# Side-chain swaps in a minibinder for an Mth938-like protein

The target is a bacterial Mth938-like domain-containing protein.

Target sequence: MATLELDENQAGYQIRAFKPGLIQVNDITFTQSIIISPDQLIENWAPQTAAALSAHALQLAVALKPDILLIGTGATHVFLPVEIYGELINQGIGVEIMDTSAACRTYNVLSAENRRVVAALIIQ

Starting minibinder: DAREAFFRELSAELRELRKANPKPLFTLEELRTGQEVYKKYSGLERFSDMMQVMFSVKRELLAAQ

A model of the two together, with the target as the first chain:
Amino acid sequence: MATLELDENQAGYQIRAFKPGLIQVNDITFTQSIIISPDQLIENWAPQTAAALSAHALQLAVALKPDILLIGTGATHVFLPVEIYGELINQGIGVEIMDTSAACRTYNVLSAENRRVVAALIIQ
Amino acid sequence: DAREAFFRELSAELRELRKANPKPLFTLEELRTGQEVYKKYSGLERFSDMMQVMFSVKRELLAAQ
């Protein structure tokens, strides 16, 4: 698992394409789940399906200090156990849960705003 | 409409739960109850719709006290 960062002169990370099994960010293609913010990207994020997601796995996304956390649940939307997201809501994080395609589109829209958006994207 | 039906049912459920535990924004039991009730209403499609109603019900309950 590695963290990629943009330098101060680069435009923010943008998601150029998504299909199950593949996410393109700028000129880089990923074949495993990622966590992304405008200036940081965590590659090889461990959960590859929504069923493998845990509150512990989301701590990496929380560490990026989101105002808004988008959780992409993969090819389809699934309801997550409340234990996964409940504490995050109680911390004041704006949690949104949707299929990963929708999360990619929402991330691109929100990444240009003053609020810090982080997307935790399940690739499968 | 489905949003209003969800609001009414959730208000009744959360009123009972809040008598016992007022401290977190939502207890896990409140969130679980909201998610289970939300699943009954086919006109609501997004997690954000669920949470907007959850917050609205909480504001109503706090204002009534």

Every structure and binding effect described here is inferred by computation, not observed in an experiment.

## Helices 2 and 3 and the loop beside target N90

Trial 1 swaps F to Y at position 55, in the binder's helix 3, where the phenylalanine only grazes target I89. The swap is predicted to be neutral, and the starting design remains the current lead. Tyrosine grazes I89 in the same way, so its hydroxyl probably has little to gain or disturb.

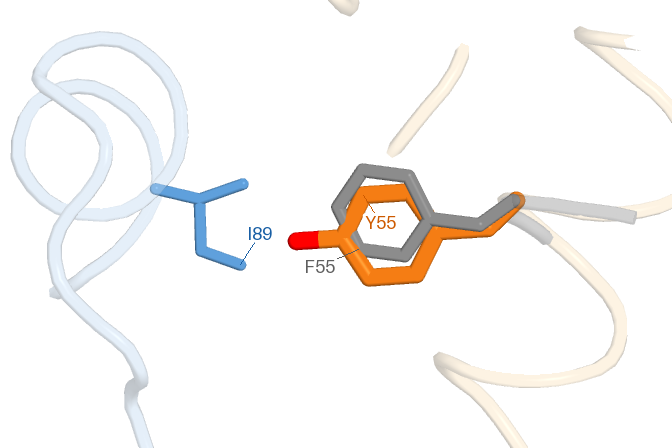
F to Y at position 55 near target I89, with the old side chain gray, the new one orange and the target's residues blue. In every panel, a dashed line is a polar contact in that particular model; a bond that most other predictions lack is treated as absent in the text.

Trial 2 swaps Q to W at position 35, in helix 2. The glutamine lies against target F79 and V82 and hydrogen-bonds to Y85 and the backbone of L80. The variant is a poorer predicted binder. It cannot be placed reliably on the target, so its contacts are unknown, but a bulky indole seems unlikely to reproduce the slim amide's hydrogen bonds.

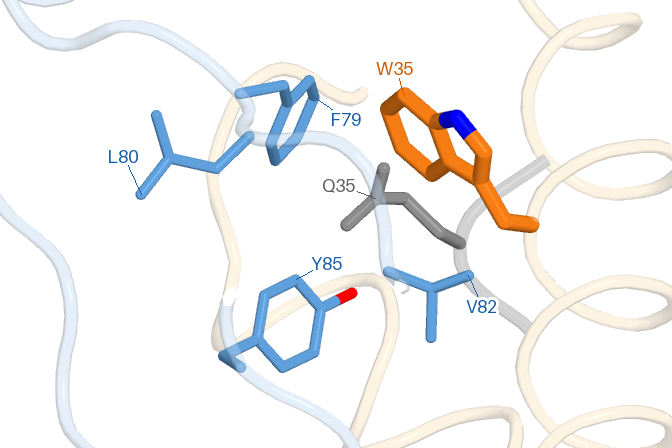
Q to W at position 35, with target F79, L80, V82 and Y85.

Trial 3 swaps L to E at position 25, a loop residue that rests on target N90 and hydrogen-bonds to it through the backbone. This is predicted to be strongly beneficial, and the variant becomes the current lead. Glutamate still rests on N90, although the hydrogen bond is gone. The contacts do not explain the gain; perhaps a charged side chain suits this polar spot better than a greasy one.

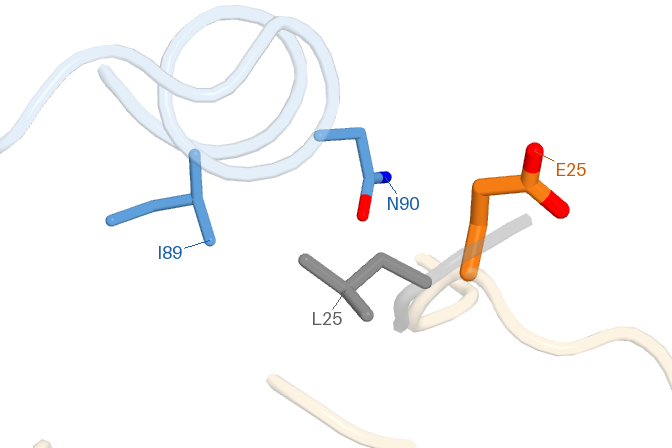
L to E at position 25, with target I89 and N90.

## Helix 1, helix 2 and the loop between them

Trial 4 swaps L to V at position 14, in helix 1, which makes no lasting contact with the target. The change is predicted to be very harmful. Valine does not reach the target either, so the cause may lie in the binder's own fold: valine is shorter, and its branching near the backbone is less suited to a helix.

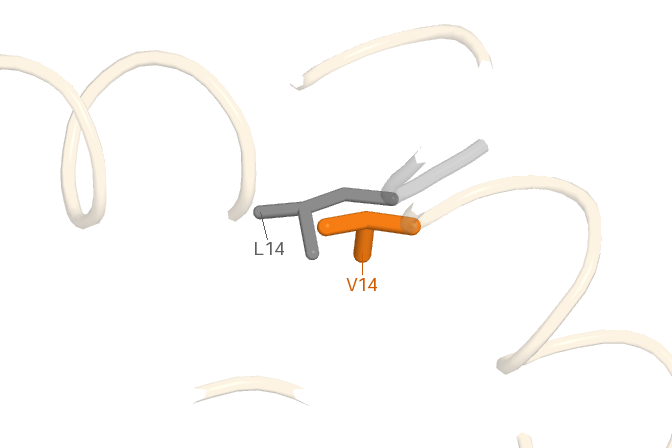
L to V at position 14, with no target residue close enough to draw.

Trial 5 swaps Q to K at position 35, replacing the amide that bonds to target Y85 and L80 and sits against F79 and V82. The result is a much poorer predicted binder. Lysine keeps the packing and the bond to the L80 backbone but loses the bond to Y85. Taken with the tryptophan result, this suggests that the site favors a slender, neutral group that can both donate and accept hydrogen bonds.

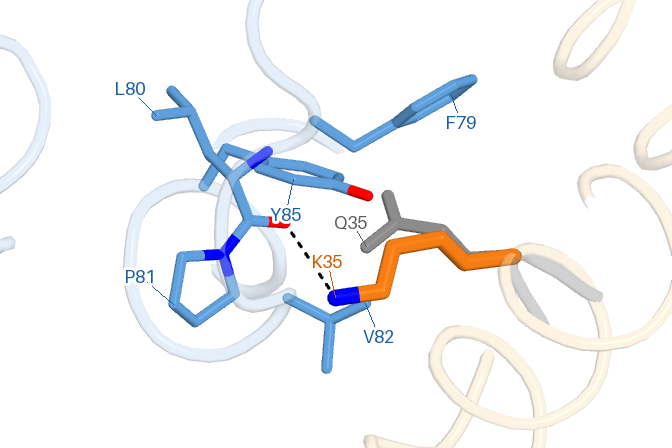
Q to K at position 35, with target F79, L80, P81, V82 and Y85.

Trial 6 swaps R to Q at position 32, in helix 2, where arginine leans on target V82 and forms a salt bridge with E83. The swap is predicted to be strongly deleterious. Glutamine still touches V82 but has no charge to pair with E83, making the lost salt bridge the likely cause.

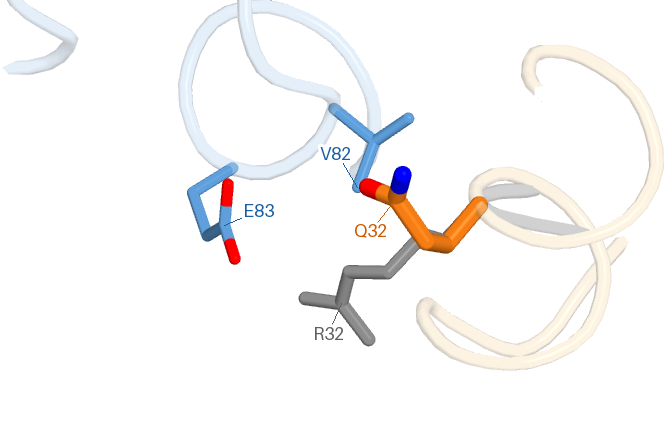
R to Q at position 32, with target V82 and E83.

Trial 7 swaps F to V at position 26, a loop residue whose backbone hydrogen-bonds to target N90. This is predicted to be harmful. The bond survives, while binder L28 trades its contact with target E83 for one with G86. The large ring may help brace the loop and the neighboring helix in a way that valine cannot.

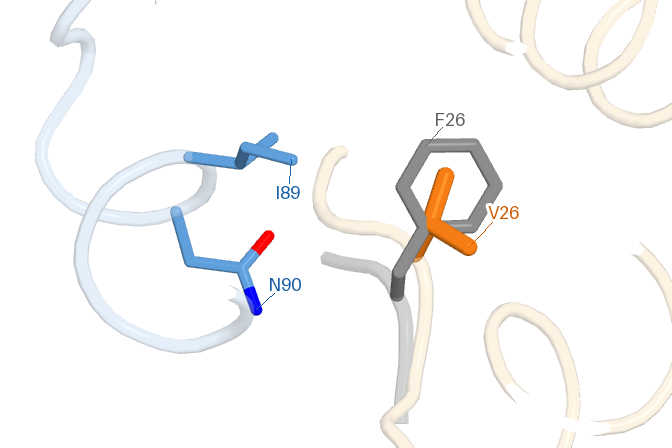
F to V at position 26, with target I89 and N90.

Trial 8 swaps R to A at position 18, a helix 1 residue with no regular partner on the target. The variant is a better predicted binder and becomes the current lead, carrying both E25 and A18. Alanine also stays clear of the target, but binder F26 now meets target I89 and binder S42 meets target F79, while binder Q35 leaves F79 and binder F55 leaves I89. The benefit is presumably indirect, perhaps because alanine favors the helix or lets the binder settle differently.

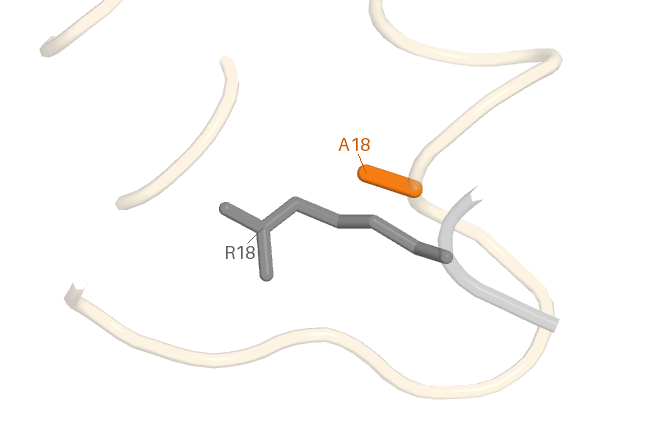
R to A at position 18, with no target residue within drawing range.

Trial 9 swaps P to G at position 24. This loop proline touched target N90 in the starting design but has no persistent contact in the current lead. The predicted effect is deleterious. Glycine makes no contact either; binder F26 and S42 lose their packing on the target, while binder Q35 picks up target F79 and binder F47 picks up I89. Exchanging rigid proline for flexible glycine probably loosens the loop.

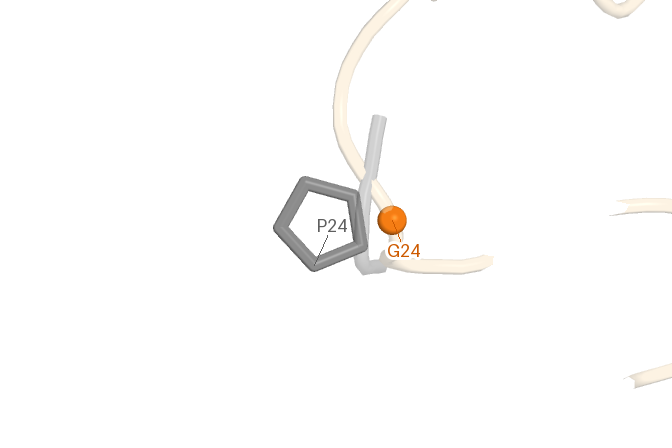
P to G at position 24, with no target residue near enough to show.

Trial 10 swaps K to S at position 23, a loop residue that does not engage the target. The swap is predicted to be harmless, and the current lead stands. Serine stays off the target too, suggesting that neither lysine's length nor its charge matters much here.

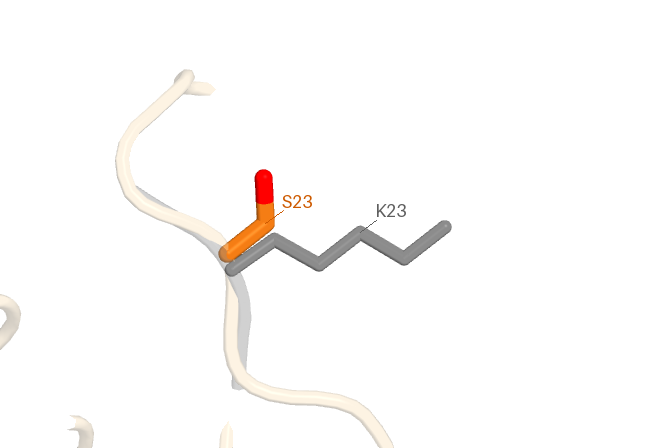
K to S at position 23, with no target residue close enough to draw.

Trial 11 swaps S to A at position 42, in helix 2, where serine touches target F79. Predicted binding is essentially unchanged, and serine is kept. Alanine loses the contact, while binder Q35 returns to F79 and binder F55 to target I89. Serine's contact is probably either minor or easily compensated.

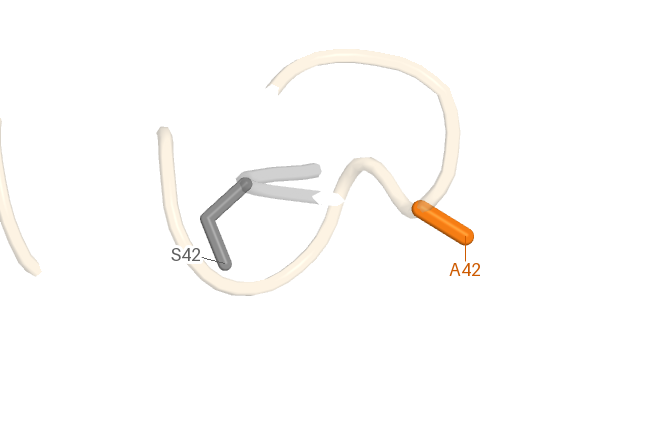
S to A at position 42, with the old binder laid onto the new pose and no target residue in range.

Trial 12 swaps E to A at position 13, another helix 1 residue without a stable target contact. This is predicted to be neutral and is not carried forward. Alanine adds no contact, and since both residues sit comfortably in helices, the fold may scarcely notice.

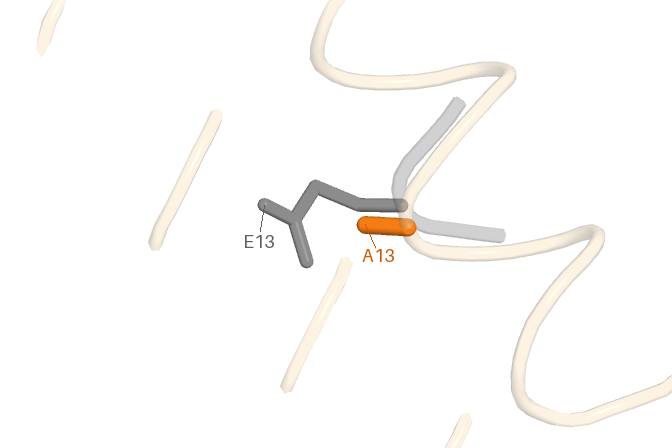
E to A at position 13, with no target residue near enough to show.

## Where helices 2 and 3 meet the target's helix and strand

Trial 13 swaps F to Y at position 47, in helix 3. The phenylalanine nestles against target Y85 and the strand residues V95, E96 and I97. The variant is a poorer predicted binder. Tyrosine keeps E96 and I97 but gives up Y85 and V95 for F79. Binder Q35 also regains F79, and binder S48 forms hydrogen bonds to target E96. The hydroxyl, tolerated at position 55, probably pushes this ring out of its largely hydrophobic seat.

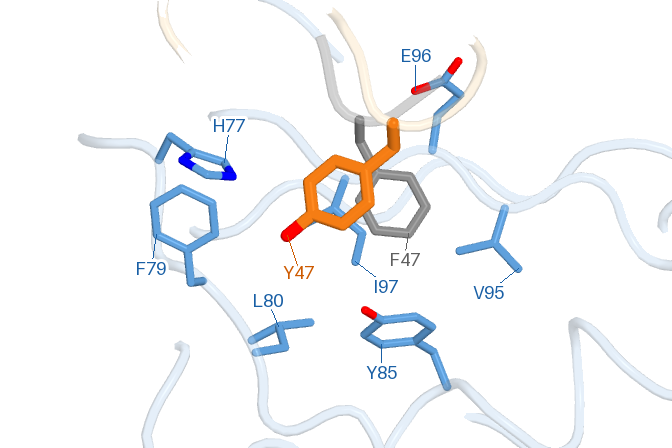
F to Y at position 47, with target H77, F79, L80, Y85, V95, E96 and I97.

Trial 14 swaps F to N at position 47, removing the ring from target Y85, V95, E96 and I97. The swap is predicted to be very harmful. Asparagine hydrogen-bonds to Y85, to the V95 backbone and, through its own backbone, to E96, which binder S48 also bonds. However, the ring's packing vanishes, as does that of binder F26 on target I89, binder R32 on V82 and binder S42 on F79. Extra hydrogen bonds appear to be a poor substitute for covering this hydrophobic surface.

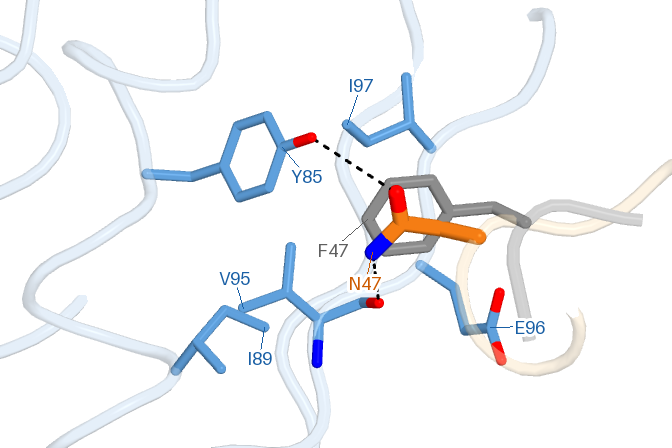
F to N at position 47, with target Y85, I89, V95, E96 and I97.

Trial 15 swaps M to F at position 51, in helix 3, where methionine lies against target I89. This is predicted to be deleterious. The ring touches both I89 and Y85, and binder Q35 and F55 regain target F79 and I89 respectively, while binder S42 leaves F79. The added contact does not explain the decline, though a rigid ring may fit less comfortably than flexible methionine.

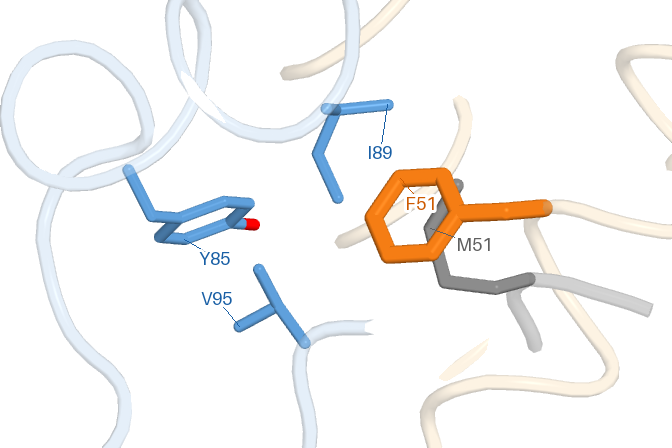
M to F at position 51, with target Y85, I89 and V95.

Trial 16 swaps L to P at position 31, in helix 2, where leucine covers target V82 and G86. The outcome is a far poorer predicted binder. No dependable placement on the target emerges, so new contacts cannot be read. Proline lacks the backbone NH that a helix relies on, and it probably distorts helix 2 as well as uncovering the surface over G86.

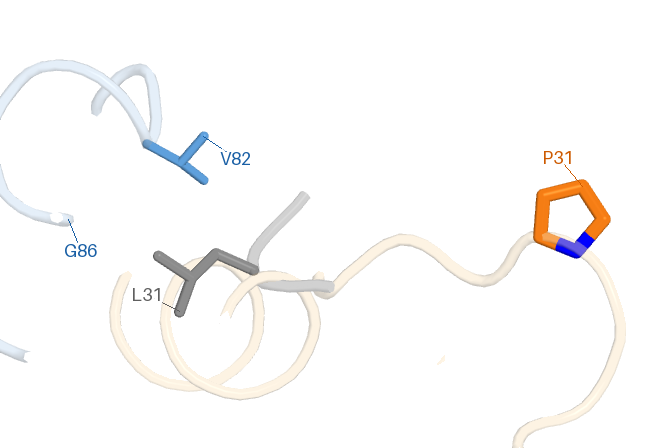
L to P at position 31, with the variant laid onto the earlier design's pose beside target V82 and G86.

Trial 17 swaps F to L at position 47, again replacing the ring seated on target Y85, V95, E96 and I97. The change is predicted to be harmful. Leucine still packs against Y85, V95 and I97, and its backbone bonds to E96. Binder S48 also bonds to E96 and binder Q35 regains target F79, but binder F26 and S42 lose their packing. Leucine and tyrosine both cost less than asparagine, suggesting that hydrophobic bulk matters and that phenylalanine's shape fits best.

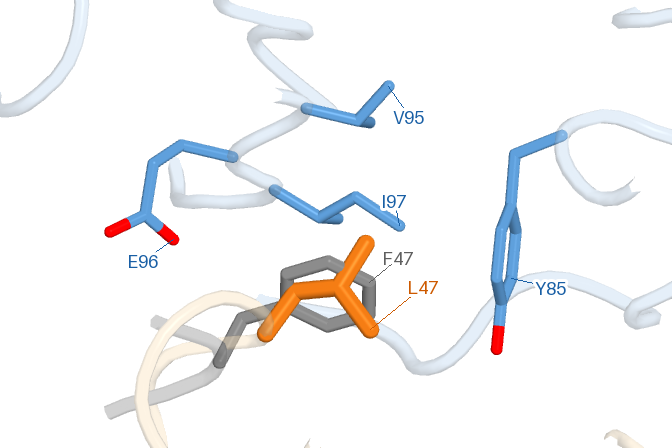
F to L at position 47, with target Y85, V95, E96 and I97.

## The edges near target N90 and F79

Trial 18 swaps E to D at position 25, shortening the acidic side chain that rests on target N90. The predicted effect is neutral, and glutamate stays. Aspartate also rests on N90, while binder Q35 adds packing against target Y85 and binder S48 hydrogen-bonds to E96. With either acid serving, polarity or charge probably matters more here than length.

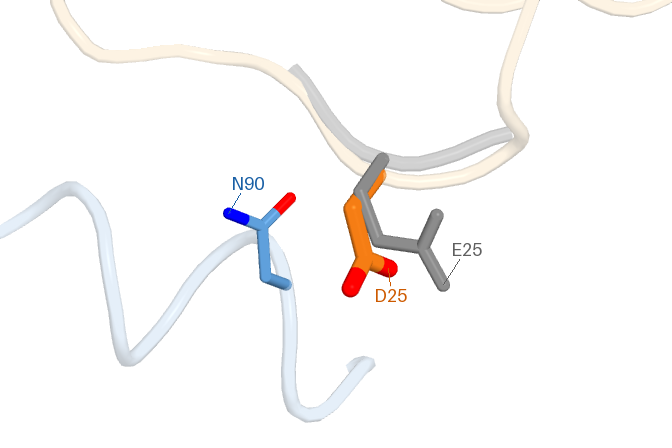
E to D at position 25, with target N90.

Trial 19 swaps S to M at position 42, where the small serine touches target F79. The variant is a poorer predicted binder. Methionine finds no lasting hold on the target, and binder Q35 returns to F79. Alanine lost the same contact without penalty, so the likelier problem is methionine's bulk.

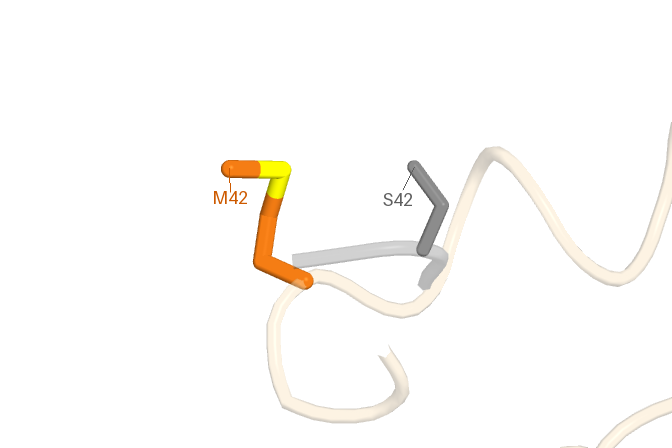
S to M at position 42, with the old binder laid onto the new pose and no target residue in range.

## The interface as a whole

The best design is the lead from trial 8, which combines L to E at position 25 with R to A at position 18. It is a far better predicted binder than the starting design, and its interface is modelled with confidence.

Final sequence: DAREAFFRELSAELRELAKANPKPEFTLEELRTGQEVYKKYSGLERFSDMMQVMFSVKRELLAAQ

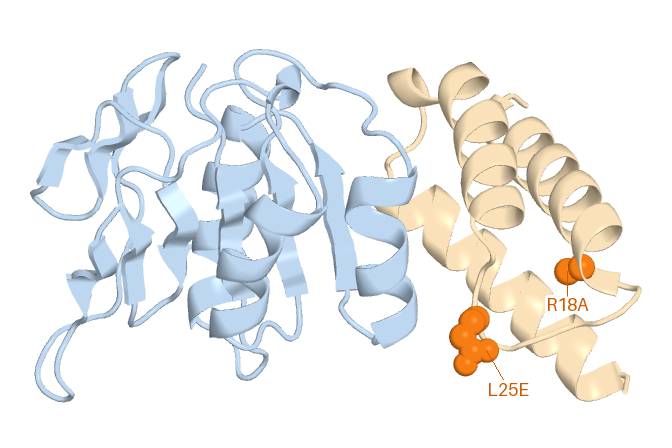
The whole final complex, with the target pale blue, the binder pale orange and the side chains that differ from the start as orange spheres.

The predictions favor a helix that lies across target F79, V82, E83 and G86. On the binder, this means leucine at 31 to cover V82 and G86, positively charged arginine at 32 to pair with E83, and glutamine at 35 to hydrogen-bond with Y85 and the L80 backbone. Binder L28 also packs on target V82 and E83, and binder Y38 and K39 on F79, though none of these was varied. Position 42 does better with a small side chain.

Against target Y85, V95, E96 and I97, the predictions favor phenylalanine at binder position 47, with flexible methionine at 51 on target I89. Beside target N90, they favor an acidic residue at binder position 25, flanked by proline at 24 and phenylalanine at 26. Away from the target, leucine at 14 and alanine at 18 are preferred, probably for the sake of the binder's own structure, while positions 13, 23 and 55 tolerate the swaps tried.

The predictions argue against proline within helix 2, glycine at 24, valine at 14 or 26, loss of the charge at 32, lysine or tryptophan at 35, polar or smaller replacements at 47, and extra bulk at 42 or 51. New hydrogen bonds or added contacts do not by themselves make a better predicted binder, especially when they come at the cost of well-fitted hydrophobic packing.